# Substitutions in a minibinder against a bacterial N-acetyltransferase

The target is [ribosomal protein bS18]-alanine N-acetyltransferase from Gammaproteobacteria.

Target sequence: MPDIRAMQIEDVPSVYAIEQQGYDFPWSVNLFEQAVKSTKYCAVIEEQNEILGYGILSYVVGEAELLNICIARDHQGKGLAHHLLQHLIDHATLQDNHEMYLEVRVSNAPAIALYERMGFNEIGRRKNYYPTKNGKEDAILMALPLMKDD

Starting binder sequence: DPEIAALARRALDEIEAGRTDPEIAEALRREFGLSAEELAEKAMHMPQEFIDEARRRLDRNSPDLTEEQRERAEKILLGAYLAVEKYILNQQRQ

Structure prediction before any mutation:
Amino acid sequence: MPDIRAMQIEDVPSVYAIEQQGYDFPWSVNLFEQAVKSTKYCAVIEEQNEILGYGILSYVVGEAELLNICIARDHQGKGLAHHLLQHLIDHATLQDNHEMYLEVRVSNAPAIALYERMGFNEIGRRKNYYPTKNGKEDAILMALPLMKDD
Amino acid sequence: DPEIAALARRALDEIEAGRTDPEIAEALRREFGLSAEELAEKAMHMPQEFIDEARRRLDRNSPDLTEEQRERAEKILLGAYLAVEKYILNQQRQ
Repeated sequence: MPDIRAMQIEDVPSVYAIEQQGYDFPWSVNLFEQAVKSTKYCAVIEEQNEILGYGILSYVVGEAELLNICIARDHQGKGLAHHLLQHLIDHATLQDNHEMYLEVRVSNAPAIALYERMGFNEIGRRKNYYPTKNGKEDAILMALPLMKDD
Repeated sequence: DPEIAALARRALDEIEAGRTDPEIAEALRREFGLSAEELAEKAMHMPQEFIDEARRRLDRNSPDLTEEQRERAEKILLGAYLAVEKYILNQQRQ
């Protein structure tokens, strides 16, 4: 069973390799190291000492932001993103955040479907927010109310 | 770190001026001589400096606000900051 834990500096090379699978222009190793050293919550999902994915939260005074969630290509389609995102939601809730926000490319139908199933709702759009190889595309802004009730 | 505090003050200036997230990021890069990656690295550590500066400005510039009005004003500034931060960090992934 995959386990989820705080990201450590020693995980960054594996996290970077996963990042490289999903982006033409990934974050650098140094930027991941800075995120781990910051006040952000960086988590990895792993099994048998293999990093399968990662997620990063930012928080500011009761507001949480999902900055990134990524699953290694050969491990996608197995519910790992749902499992990791649920962990991040639970963590944000335990840290007394009232709402979680994210942005997603308008073209990313699978991610949008996941977020909707987990209770996120669209609250707005930003024009030309994400780079593409041919220009830019809009982002959908989504929010999830966080509640400490079972 | 004095540079992080200066970046936070400048970001708040731009937010109060109604600039867009790309305009704010460009102003920060140009004025501090930073690459996109260098700005992203500093942005990882800016949130507390921004919170502190926003609070100081509300105290100084709007001392007569009720607690409810103050909380609302602060939330607007912090929400604007979160949008700028996300833009800066996502711009790294051009």

Every structure here, and every verdict on whether binding rises, falls or holds, is computed rather than measured.

## Design 1: L78G

The predicted binding call for L78G is a large loss. In the binder's fourth helix, Leu78 rests against target Val60 and Val61, whereas the glycine variant cannot be placed reliably on the target. Glycine probably costs both hydrophobic contact and helix stability. The starting binder remains the current lead.

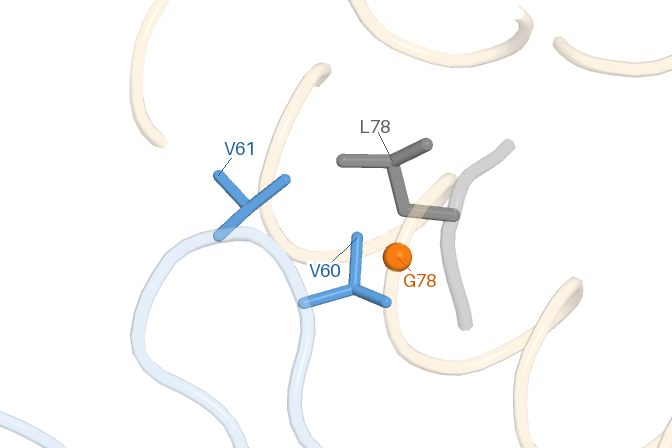
L78G is shown with the old side chain in gray, the new residue in orange, and target Val60 and Val61 in blue. Only one of the repeated predictions is pictured each time, with dashes for its possible hydrogen bonds; the text counts only contacts that most of the models share.

## Design 2: P47S

As a result of P47S, predicted affinity rises. Pro47, in the binder's third helix, grazes target Lys40 and Val60, and serine sits just as lightly against Thr39 and Val60. These contacts do not explain the gain, though replacing a rigid proline may let the helix settle differently. P47S joins the current lead.

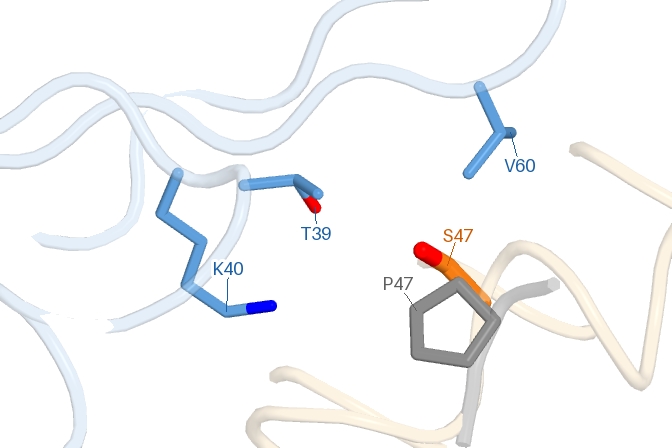
P47S is shown beside target Thr39, Lys40 and Val60.

## Design 3: K75W

Once K75W is introduced, the binder is expected to bind more weakly. Lys75, in its fourth helix, lies against target Glu63, while tryptophan only skims Val61 and Glu63. A flexible, positive side chain seems to suit this acidic neighbor better than a bulky ring. The current lead keeps Lys75.

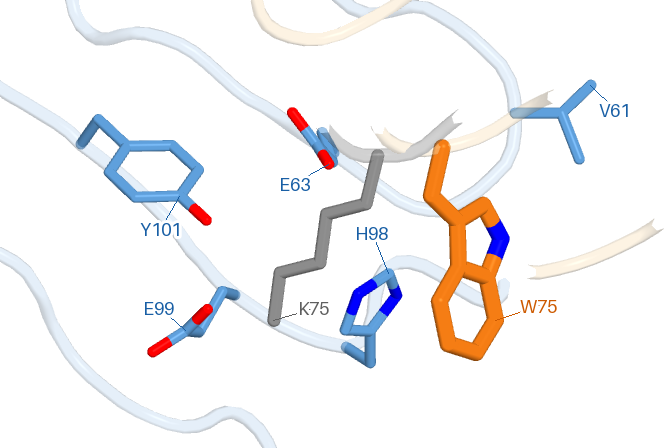
K75W is shown with target Val61, Glu63, His98, Glu99 and Tyr101.

## Design 4: M44D

M44D is modelled as a severe impairment. From the binder's third helix, Met44 nestles among target Trp27, Leu31, Gln34, Ala35 and Lys40. With aspartate, no dependable binding arrangement emerges, probably because burying a charge on this largely nonpolar patch is costly. The substitution is dropped.

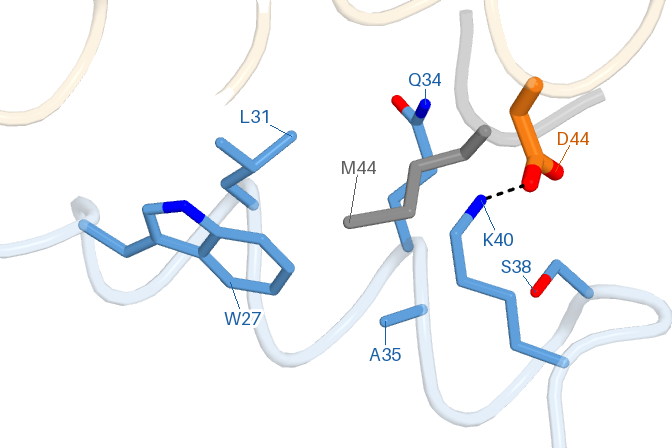
M44D is shown among target Trp27, Leu31, Gln34, Ala35, Ser38 and Lys40.

## Design 5: E85D

The computed call for E85D is essentially no change. Glu85, in the binder's fourth helix, forms a salt bridge with target Lys40 and a hydrogen bond with Ser58. The shorter aspartate keeps only the bridge, and binder Leu89 loses contact with target Leu67. The charge pair may matter more than either lost contact. The current lead retains Glu85.

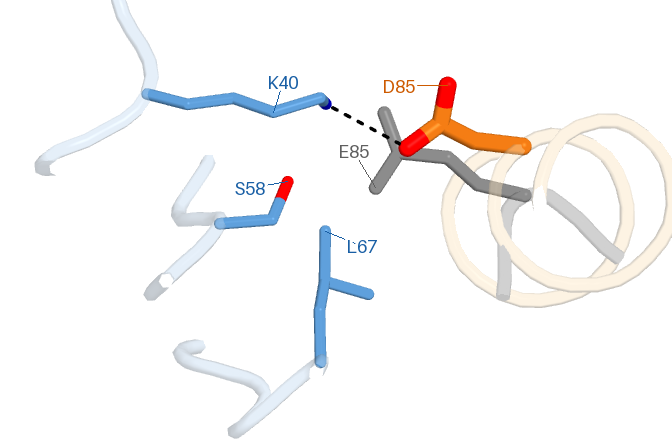
E85D is shown with target Lys40, Ser58 and Leu67.

## Design 6: I51Y

With I51Y, predicted affinity is neither clearly gained nor lost. Isoleucine and tyrosine both reach from the binder's third helix to target Val60 and Val61, although binder Leu82 loses its contact with Val60 in the variant. The valines appear to accept a larger partner without rewarding it, and Ile51 stays.

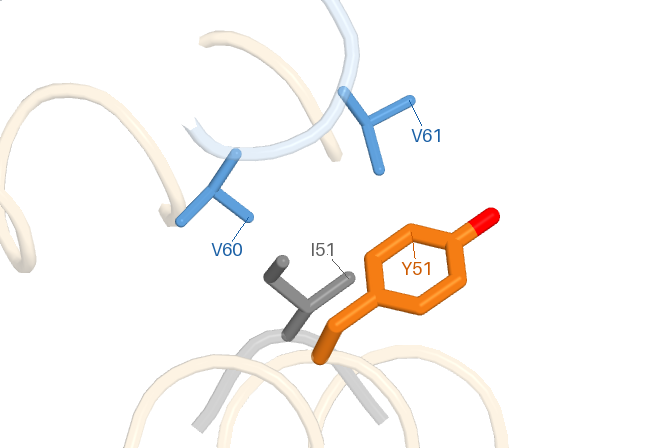
I51Y is shown beside target Val60 and Val61.

## Design 7: R93Q

Once R93Q is introduced, modelled binding is about as tight as before. Arg93, in the binder's terminal loop, forms a salt bridge with target Glu19 and lies against Tyr23, Phe25, Pro26, Trp27 and Asn68. Glutamine keeps the Tyr23 and Trp27 contacts, hydrogen-bonds to Glu19 and Asn68, and adds a backbone hydrogen bond with target Arg105.

Elsewhere, binder Leu89 meets target Leu31, and binder Gln94 pairs backbones with target Phe25. These additions plausibly offset the missing salt bridge. The current lead keeps Arg93.

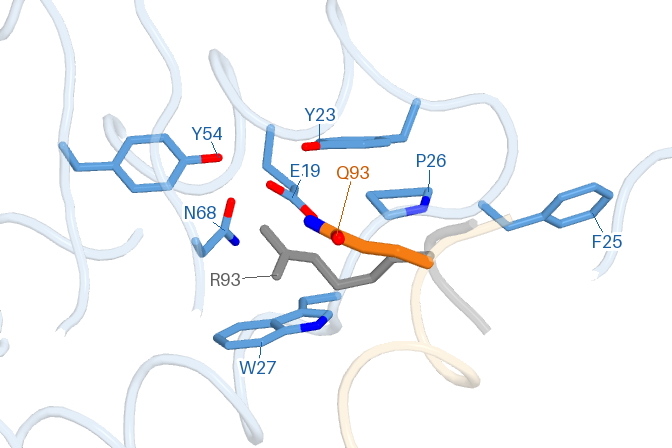
R93Q is shown with target Glu19, Tyr23, Phe25, Pro26, Trp27, Tyr54 and Asn68.

## Design 8: M44E

For M44E, the prediction is a major impairment. Binder Met44 fits the patch around target Trp27, Leu31 and Ala35, but glutamate yields no trustworthy model of the complex. Since glutamate is close to methionine in length, its charge is the likelier problem. The current lead is unchanged.

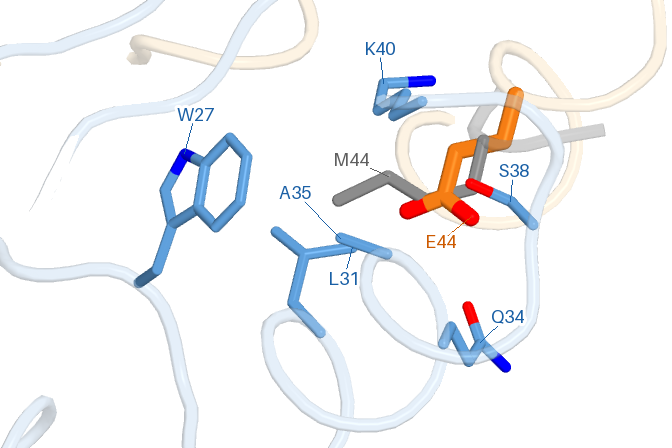
M44E is shown among target Trp27, Leu31, Gln34, Ala35, Ser38 and Lys40.

## Design 9: E41D

The predicted binding call for E41D is a loss. Glu41, in the binder's third helix, hydrogen-bonds to target Asn30 and leans on Gln34. Aspartate preserves only the hydrogen bond. Holding the charge closer to the backbone may be unfavorable here, and aspartate is also a poorer helix former. Glu41 stays.

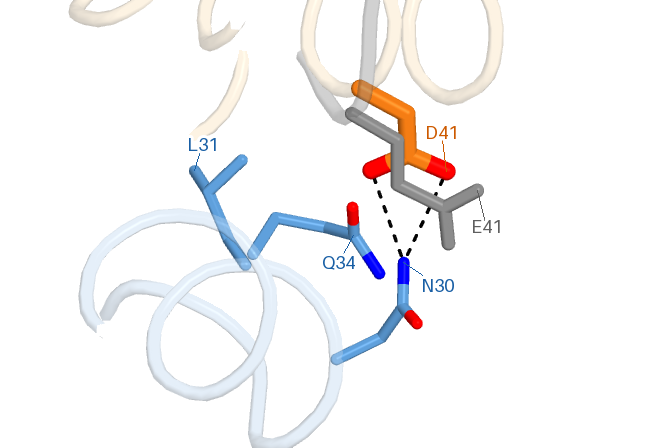
E41D is shown beside target Asn30, Leu31 and Gln34.

## Design 10: N90D

As a result of N90D, computed affinity increases. Asn90, in the binder's fourth helix, only brushes target Leu67, whereas aspartate rests against target Tyr129 and hydrogen-bonds to it. Binder Tyr81 also gains contact with target Val60, and binder Gln94 gains a backbone hydrogen bond with target Phe25.

The new carboxylate sits near target Glu103, a like charge, but the added contacts apparently outweigh any repulsion. The current lead now carries P47S/N90D.

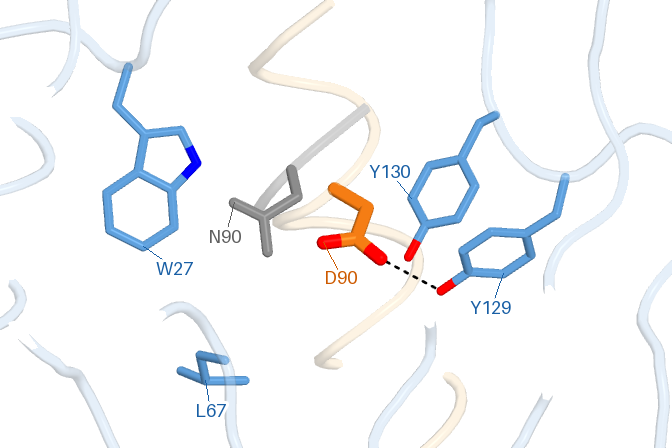
N90D is shown with target Trp27, Leu67, Tyr129 and Tyr130.

## Design 11: E74I

Once E74I is introduced, predicted binding becomes much weaker. Glu74, in the binder's fourth helix, makes only glancing contact with target Val61, and isoleucine finds no consistent partner. Elsewhere, binder Tyr81 leaves target Val60, binder Arg93 leaves target Pro26, and binder Lys86 loses its salt bridge with target Glu65. The damage may therefore be indirect, through a shift in how the helix sits. E74I is discarded.

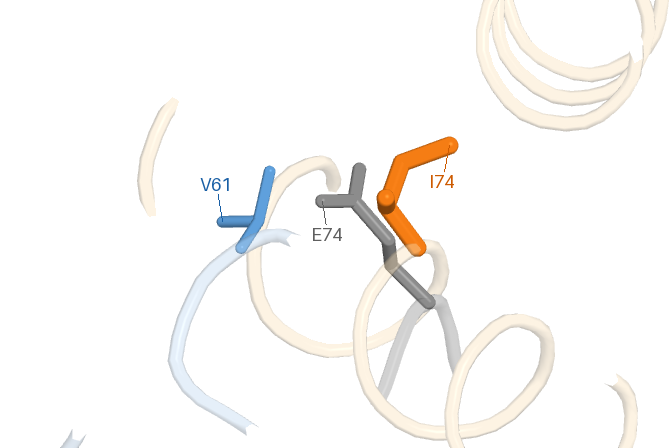
E74I is shown near target Val61.

## Design 12: E74L

E74L is computed to impair binding sharply. Leucine gives up binder Glu74's light touch on target Val61 and makes no lasting contact of its own. Binder Tyr81, Arg93 and Gln94 lose interactions with target Val60, Pro26 and Phe25, respectively. Leucine favors helices, so poor helix formation is an unlikely cause, and losing a polar, charged group fits better. Glu74 remains.

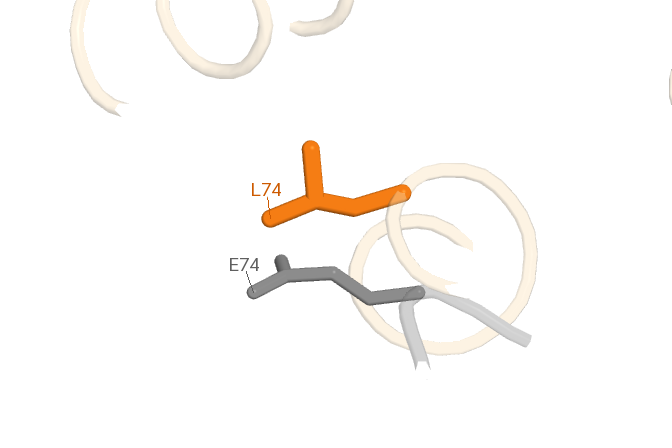
E74L is shown with the old binder laid onto the new pose and no target residue close enough to draw.

## Design 13: E41A

The modelled call for E41A is little change. Alanine gives up binder Glu41's hydrogen bond to target Asn30 and only grazes Asn30, Leu31 and Gln34. Glutamate's contacts thus look dispensable, or alanine's strong helix preference compensates for them. Either reading suggests that the E41D loss involved aspartate itself. The current lead keeps Glu41.

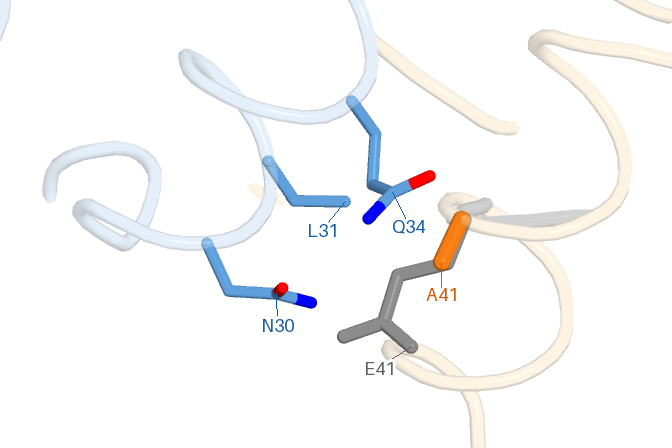
E41A is shown beside target Asn30, Leu31 and Gln34.

## Design 14: E37Q

As a result of E37Q, expected affinity falls. Both glutamate and glutamine hydrogen-bond from the binder's third helix to target Ser28, so the local contact does not explain the loss. Farther away, binder Arg93 parts from target Pro26, and binder Gln94 loses its packing and backbone bond with target Phe25, which may contribute. Glu37 is retained.

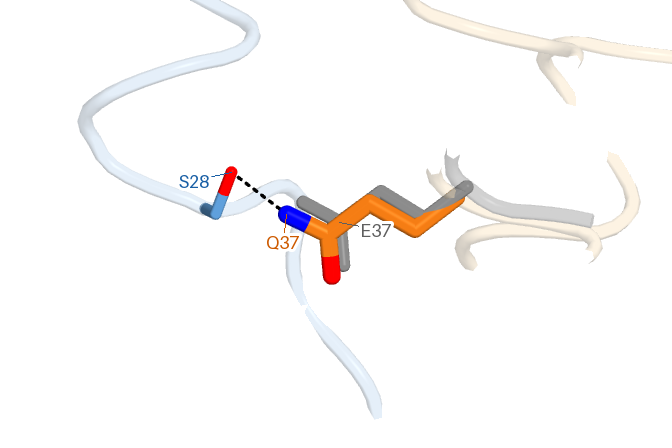
E37Q is shown beside target Ser28.

## Design 15: R93D

Once R93D is introduced, the binder is predicted to hold less tightly. In the current lead, Arg93 pairs with target Glu19 and contacts Tyr23, Pro26, Trp27 and Asn68, while aspartate meets only Phe25. Binder Gln92 picks up target Pro26 and Trp27, but the bonds from binder Lys86 to target Glu65 and from binder Gln94 to target Phe25 disappear.

Unlike arginine or glutamine, a short acid probably cannot span this site and may be repelled by Glu19. Arg93 stays.

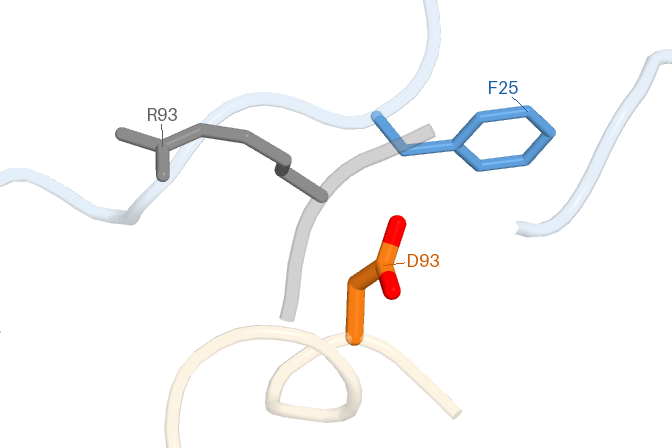
R93D is shown near target Phe25, with the old binder laid onto the new pose.

## Design 16: M44L

For M44L, the prediction is an improvement. Leucine keeps binder Met44's contacts with target Leu31, Gln34, Ala35 and Lys40, though not Trp27. The contacts alone do not explain the gain, but leucine is nonpolar and less flexible than methionine, so it may cost less to fix in place. The current lead becomes P47S/M44L/N90D.

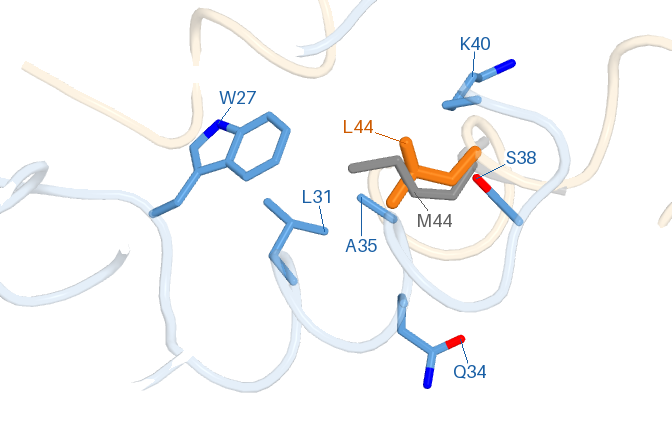
M44L is shown among target Trp27, Leu31, Gln34, Ala35, Ser38 and Lys40.

## Design 17: E74V

The computed binding call for E74V is a large loss. Where binder Glu74 skims target Val61, valine has no stable contact. Binder Leu82 separates from target Glu63 and Glu65, and binder Glu85 loses its hydrogen bond to target Ser58. As with isoleucine and leucine, a hydrophobic replacement seems to unsettle other parts of the interface, by a route the contacts do not reveal. E74V is not kept.

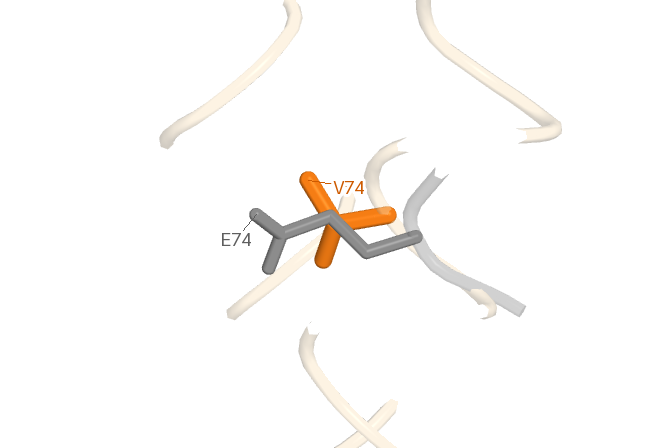
E74V is shown with the old binder laid onto the new pose and no target residue near enough to draw.

## The final design: P47S/M44L/N90D

The best design overall carries P47S/M44L/N90D. It is predicted to bind far better than the starting binder, and its interface is modelled with confidence.

Final binder sequence: DPEIAALARRALDEIEAGRTDPEIAEALRREFGLSAEELAEKALHMSQEFIDEARRRLDRNSPDLTEEQRERAEKILLGAYLAVEKYILDQQRQ

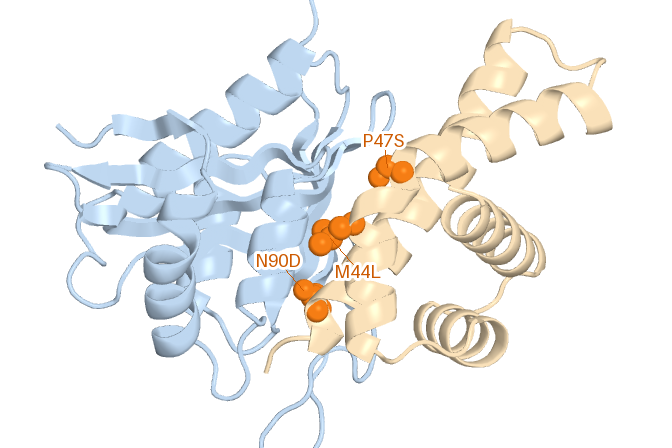
The final complex is shown with the target in pale blue, the binder in pale orange, and the P47S/M44L/N90D side chains as orange spheres.

## What this target wants from a binder

The predictions favor hydrophobic cover on two patches. Binder Leu44 serves the one around target Leu31 and Ala35, where leucine outperforms methionine. Binder Leu78 covers target Val60 and Val61 together with position 51, which accepts isoleucine or tyrosine. Nearby, serine is preferred to proline at binder position 47.

Around these patches, the models favor matched polar groups on the binder: Lys75 near target Glu63 and Glu99, either acid at 85 for target Lys40, and Asp90 against target Tyr129. Binder position 93 suits a long hydrogen-bond donor, arginine or glutamine, facing target Glu19. Position 37 prefers glutamate to glutamine, while 41 accepts glutamate or alanine.

The largest predicted penalties come from acids at binder position 44, glycine at 78, and aliphatic replacements for Glu74, even though that residue hardly meets the target. Tryptophan at 75 and aspartate at 41 or 93 are also disfavored.